The target was a winged helix-turn-helix transcriptional regulator from Bacillaceae.

Target sequence: MVEVTALKYLMEQYEEVVMFINRKLTAFLAEQLAGEVTAEQFFVLRSIKKYGPCPISMLEGWNNENRNVILIITERLINKGYVIRTIDPQDSRVTLLETTEQAEDVLKSGEEKMYQFISPYLGDLEQEEVESFTRIYKKIHDSIRKKESHSV

Starting nanobody, numbered sequentially along the chain: QVQLQESGGGLVQAGGSLRLSCTASGRVASRHAMGWFRQAPGKEREFVATVDSTGISTDYADSVKGRFTISRDNAKNTVYLQMNSLKPEDTAVYYCAAAYQNGWFLPKYVKYWGQGTQVTVSS

Predicted complex (target, then binder):
């Protein structure tokens, strides 16, 4: 059983680390991808690459932004030729988003920059520490999935 | 519209094996994560296994890991669940499911459900 004090410290550390990393990564990508995409556009583009073809509602689920912001970013990516809309052939009321071949270079470059960014911070971790974190994260993921899979 | 049709359920003795199949109409298999849930009478529905749209990434509930194997054949629009070393607690109705790809494969993201196939494991 995990004590409340331990959970409080875990949440505080998570908030501090996540805020620092998000701010710094966003600034780094804005600089590194200047002229191609904004950092926000890159993250949405990456989500579409990872989960597409997908409806826009899936992007709303992964992003803490509302639908209108996601729509604006998506339109900009379509205008750049990085994303296309298609009609779901199995449900003509559903529009799907997917990346284009034109997006391949910016996606690859942006992912390489993300790894370049994080490498100095993770380089201090021992292999065993990375494995332990992965195992714990998987355990948390499985616990959430089990609870969320119950009948309503 | 899209339909998921399960087959391969039945009665088997403990320690035995069954192979479930789920065939999808249209292009569902090639565009979706596919997987299985199960529910026994009076129990909560539970996740069993999932495979991504490419067939490469799979995941399993702890209760079936090492005994069950999920796979897919996108040319046949079919997903399979090979169930080995069956136990009485595996007795349930097994539901095939298809969802737009994401890392969770939760019921609330499922777009299409099968009607279910009964698996009964006798001691």

All structures and outcomes here were predicted by computation, and none was measured.

## Variant 1: P107V

The sequence containing P107V was predicted to bind far more loosely. In CDR3, valine still rested against target S149, and binder K108 gained a salt bridge to target E148, but framework R45 lost its hydrogen bond to the S149 backbone. Proline's rigid ring may have been shaping the loop.

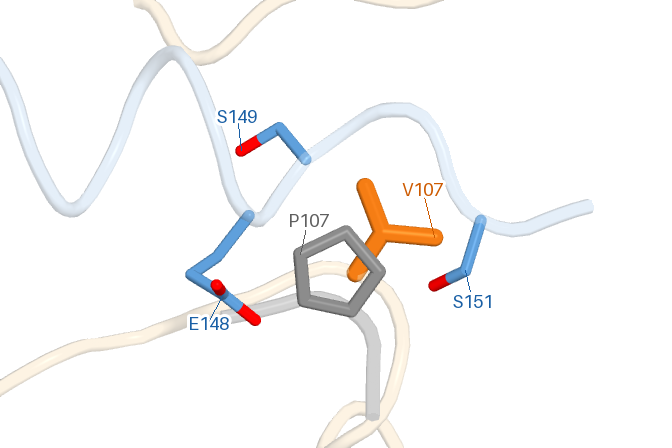
P107V near target E148, S149 and S151, with the old side chain gray, the new one orange and target residues blue. These views use one predicted model apiece and draw its polar contacts as dashes; the discussion ignores those that don't recur across predictions.

## Variant 2: R31S and Q101R

Under R31S and Q101R, the modelled interface became neither stronger nor weaker. CDR1 position 31 gave up only glancing contacts. In CDR3, R101 packed against target Y51 and hydrogen-bonded to the backbone of target K50 and G52, while binder N102 lost its own contact with Y51. Neither replacement was kept.

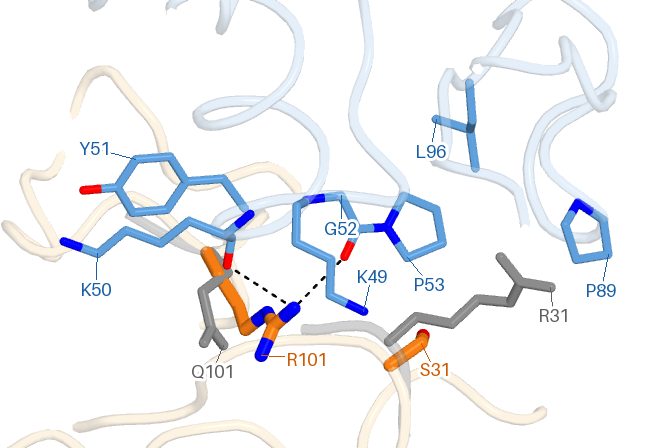
R31S and Q101R with target K49 to P53, P89 and L96.

## Variant 3: N102R

The predicted verdict on N102R was greatly reduced binding. Arginine retained this CDR3 position's packing on target Y51 and M58 and added a hydrogen bond to the M58 backbone. However, binder G103 lost its backbone bond to target H141, and binder K111 its salt bridge to target D91. The longer side chain may have displaced the loop.

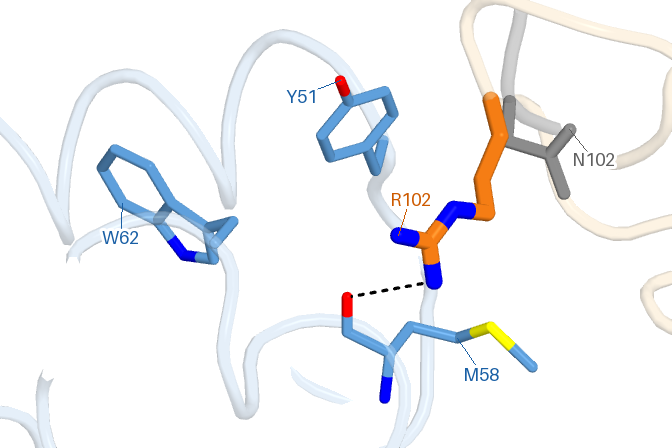
N102R with target Y51, M58 and W62.

## Variant 4: G103F and L106W

Compared with the best design so far, G103F with L106W gave a much weaker predicted binder, with no reliable placement on the target. In CDR3, G103 had bonded to target H141, and L106 had lain against target R145 and E148. Either bulky ring could have crowded that helix.

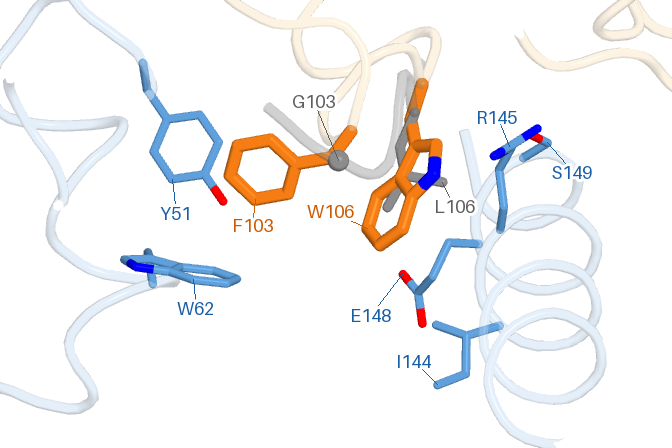
G103F and L106W with target Y51, W62, I144, R145, E148 and S149.

## Variant 5: G26R and Y100R

The sequence containing G26R and Y100R was expected to bind far more loosely, and its position was uncertain. G26 in CDR1 had only grazed target Q90, whereas Y100 in CDR3 had covered target P55, M58 and L96 and hydrogen-bonded to target D88. A charge probably suited that largely nonpolar patch poorly, although Y100R was not tested alone.

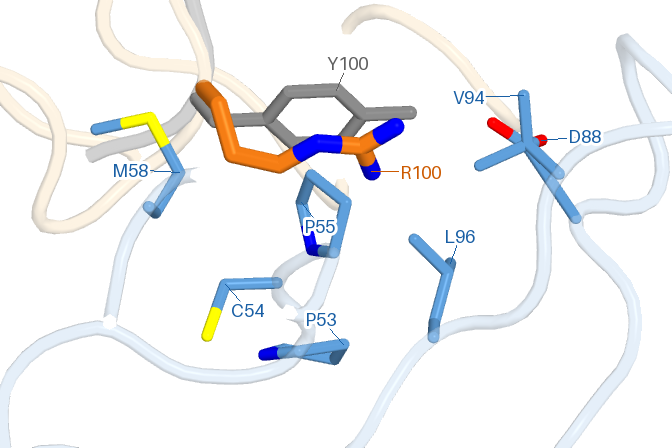
Y100R, laid onto the earlier design's pose, with target P53, C54, P55, M58, D88, V94 and L96.

## Variant 6: R31D

Under R31D, the computed interface stayed about as strong. Arginine had merely brushed target P53, P89 and L96, and aspartate made no lasting contact, while other contacts were both gained and lost. Tolerance of the reversed charge suggested that R31 contributed little. The starting design remained the best so far.

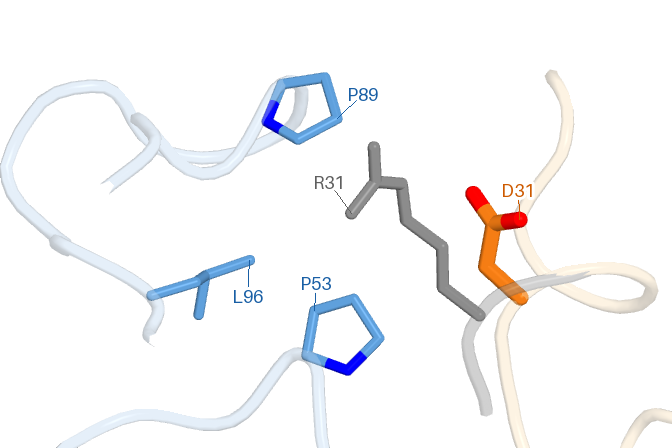
R31D with target P53, P89 and L96.

## Variant 7: R27K and Y100L

The verdict on R27K with Y100L was sharply reduced predicted binding. CDR1 position 27 lost only a faint contact with target Q90. L100 reached target M58 but no longer P55, L96 or D88, and the salt bridge from binder K111 disappeared. Though the pairing left the cause open, the patch seemed to need a broad ring as well as nonpolar character.

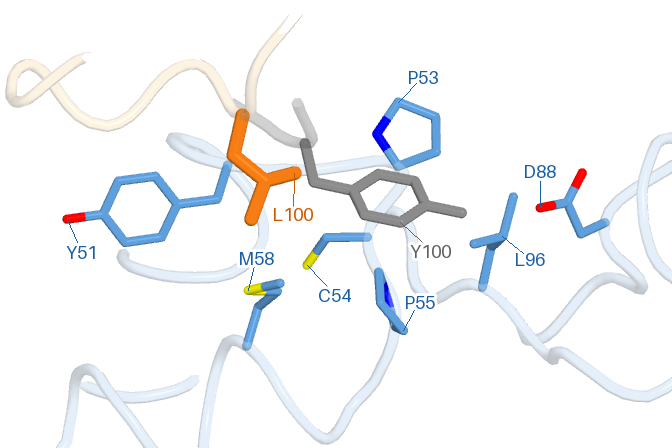
Y100L with target Y51, P53, C54, P55, M58, D88 and L96.

## Variant 8: D59Q and P107G

With D59Q and P107G, the nanobody was a much weaker predicted binder, and no dependable complex emerged. D59 in CDR2 had formed salt bridges with target K138 and R145, which neutral glutamine could not make. Glycine also removed proline's backbone restraint, so either replacement could have been responsible.

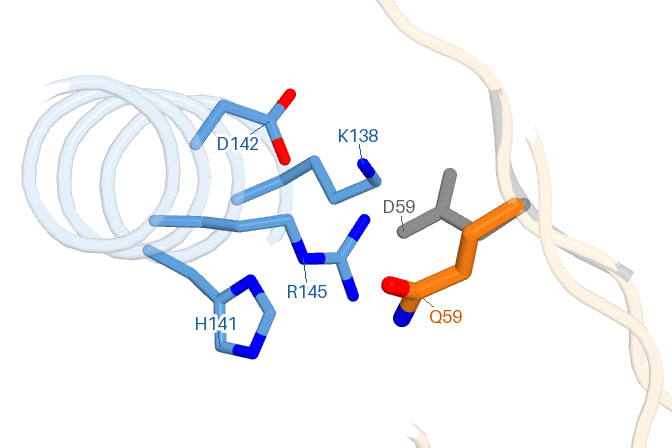
D59Q, laid onto the earlier design's pose, with target K138, H141, D142 and R145.

## Variant 9: P107R

The sequence containing P107R was predicted to bind far more loosely and could not be placed with confidence. Proline had sat against target S149, and the nearby acidic E148 did not make arginine a useful substitute. Together with the valine result, this suggested a need for proline's particular shape.

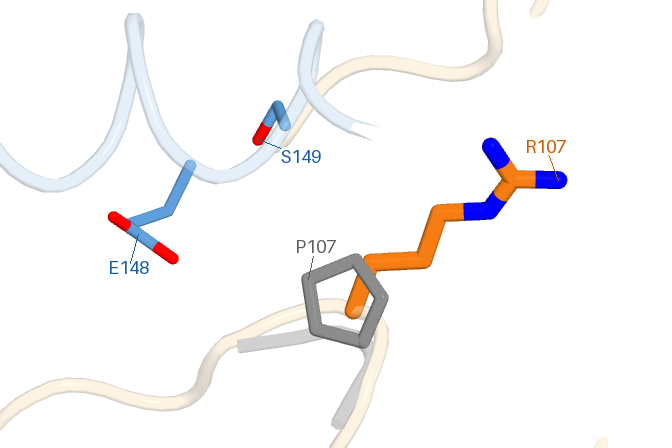
P107R with target E148 and S149.

## Variant 10: Y100W and K111R

Under Y100W and K111R, the modelled interface became stronger. Tryptophan gave up the hydrogen bond to target D88 but added C54 to its packing on target P55, M58 and L96. At CDR3 position 111, the salt bridge moved from target D91 to D88. The larger ring plausibly covered the patch better while arginine satisfied the freed carboxylate, though their contributions were not separated. This became the best design so far, and both replacements were carried forward.

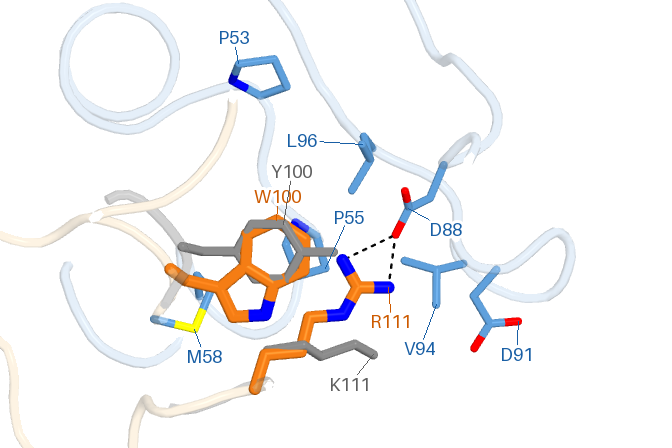
Y100W and K111R with target P53, P55, M58, D88, D91, V94 and L96.

## Variant 11: G103A and Y112D

The predicted verdict on G103A with Y112D was reduced binding. The backbone bond from position 103 moved from target H141 to R145, and CDR3 position 112 lost a marginal contact with target Q90. Framework F37, E44 and R45 lost contacts with target S149 and S151. Even a methyl group may have shifted the loop, but the new aspartate could also have mattered.

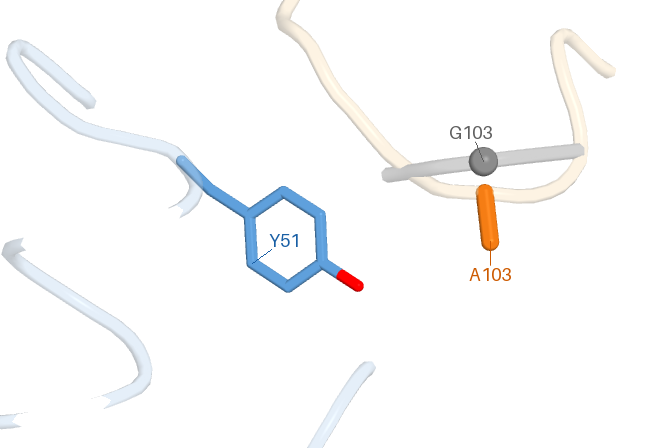
G103A with target Y51.

## Variant 12: Q101R

Relative to the best design so far, Q101R gave a weaker predicted binder. Glutamine had skimmed target Y51 and W62, while arginine packed on Y51 and bonded to the target G52 backbone. These added contacts did not explain the decline. The same replacement had brought no gain alongside R31S in the starting design.

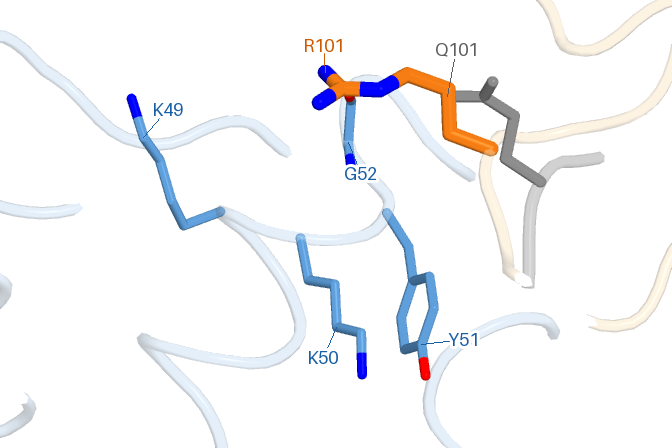
Q101R with target K49, K50, Y51 and G52.

## Variant 13: D59N and R111Y

The sequence containing D59N and R111Y was expected to bind far more loosely, with no trustworthy binding geometry. The replacements removed the charges that had paired with target K138 and R145 at one site and target D88 at another. Losing those salt bridges was a likely cause, though their shares remained unknown.

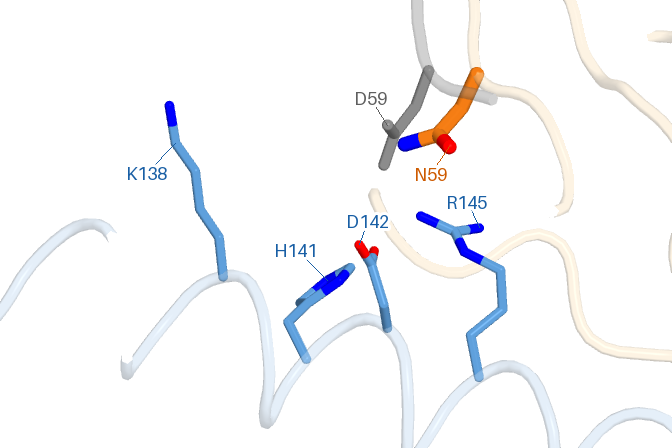
D59N with target K138, H141, D142 and R145.

## Variant 14: W100Y and N102G

Under W100Y and N102G, the computed interface became weaker. The restored tyrosine packed on target P55 and M58 but missed C54 and L96. Glycine gave up most of asparagine's contact with target Y51 and W62, and hydrogen bonds from binder E44 and G103 were lost. Both smaller residues covered less surface, so either could have contributed.

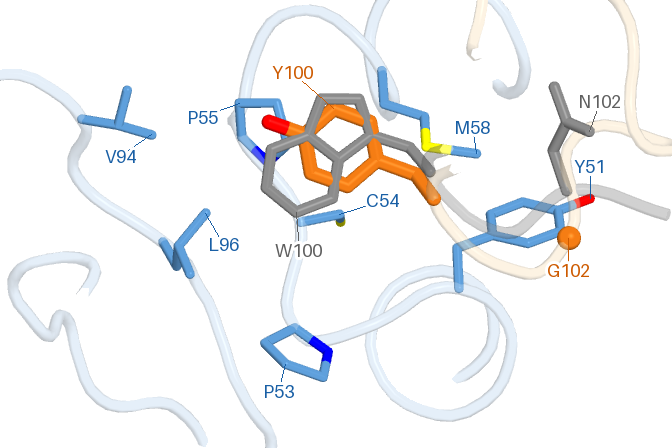
W100Y and N102G with target Y51, P53, C54, P55, M58, V94 and L96.

## Variant 15: W104L and P107R

The verdict on W104L with P107R was a steep fall in predicted binding, without a credible docked structure. W104 in CDR3 had packed against target H141 and I144, with a backbone bond to target R145. Leucine offered less surface, but P107R had already been highly damaging alone, so the cost of W104L could not be judged.

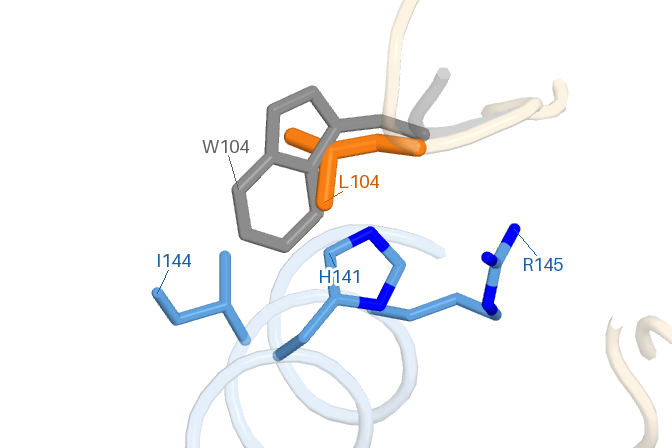
W104L with target H141, I144 and R145.

## Variant 16: R31Y

Compared with the best design so far, R31Y gave a stronger predicted binder. In this background, arginine had packed on target P89. Tyrosine instead lay against target P53, D88 and L96 and hydrogen-bonded to D88. A ring with a polar tip apparently suited this mixed surface, which serine and aspartate had not engaged. R31Y was carried forward in the new best design so far.

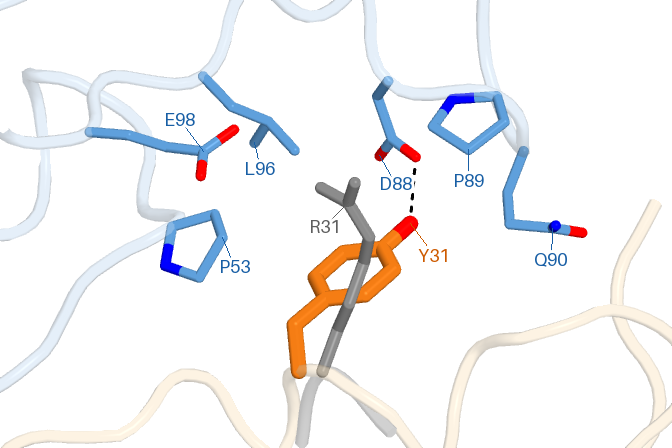
R31Y with target P53, D88, P89, Q90, L96 and E98.

## Variant 17: L106G

The sequence containing L106G was predicted to bind far more loosely. Glycine lost leucine's packing on target R145 and E148. Binder F37 and R45 also lost contact with target S149, and binder Y109 with target M58, despite a new salt bridge from binder K108 to E148. Leucine probably both covered the nonpolar stems of those charged residues and steadied the loop.

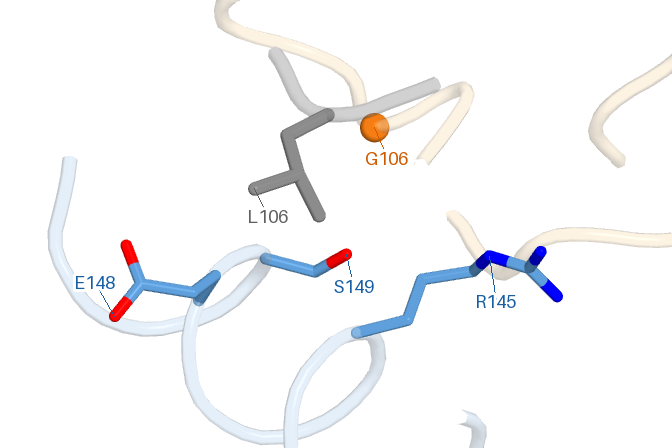
L106G with target R145, E148 and S149.

## Variant 18: R27Q and D59K

Under R27Q and D59K, the modelled interface became much weaker. Position 27 remained peripheral, but K59 exchanged the salt bridges to target K138 and R145 for a like charge beside R145. Binder F37, R45 and G103 also lost contacts. Repulsion was the likeliest explanation, although position 59 was never changed alone.

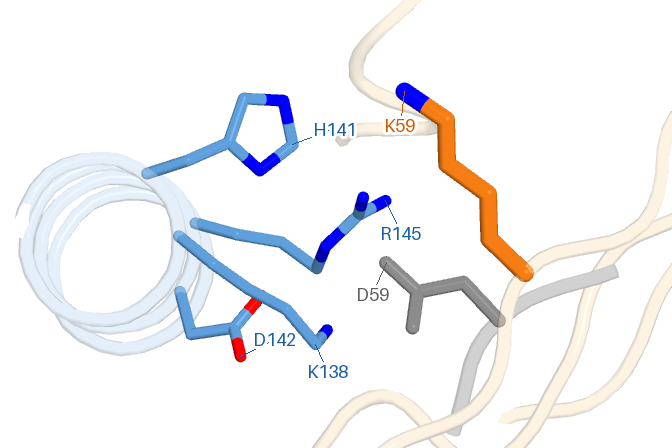
D59K with target K138, H141, D142 and R145.

## What the predictions favored

The best design overall carried R31Y, Y100W and K111R. It had a confidently modelled interface and was predicted to bind better than the starting nanobody.

Final sequence: QVQLQESGGGLVQAGGSLRLSCTASGRVASYHAMGWFRQAPGKEREFVATVDSTGISTDYADSVKGRFTISRDNAKNTVYLQMNSLKPEDTAVYYCAAAWQNGWFLPKYVRYWGQGTQVTVSS

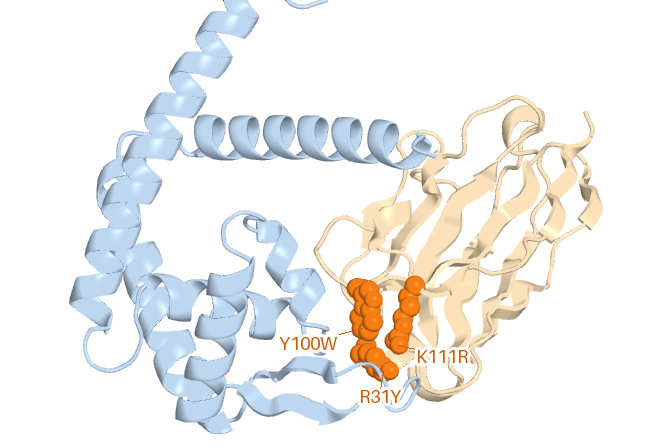
The whole final complex, with the target pale blue, the binder pale orange and side chains differing from the start as orange spheres.

The predictions favored aromatic side chains over the target surface formed by P53, C54, P55, M58 and L96, with tryptophan at binder position 100 and tyrosine at 31. Target D88 was served by that tyrosine's hydrogen bond and by arginine at binder position 111.

Along the target helix from K138 to S149, they favored keeping an acidic side chain at binder position 59, glycine at 103, tryptophan at 104, leucine at 106 and proline at 107. The evidence was most direct for the last two, which were replaced singly.

The changes to avoid were removing or reversing the charge at binder position 59, losing the ring at 100, stripping the side chain from 106, replacing P107 and, less certainly, enlarging G103. Arginine at binder position 101 or 102 was also unhelpful, since its added hydrogen bonding brought no gain in predicted binding.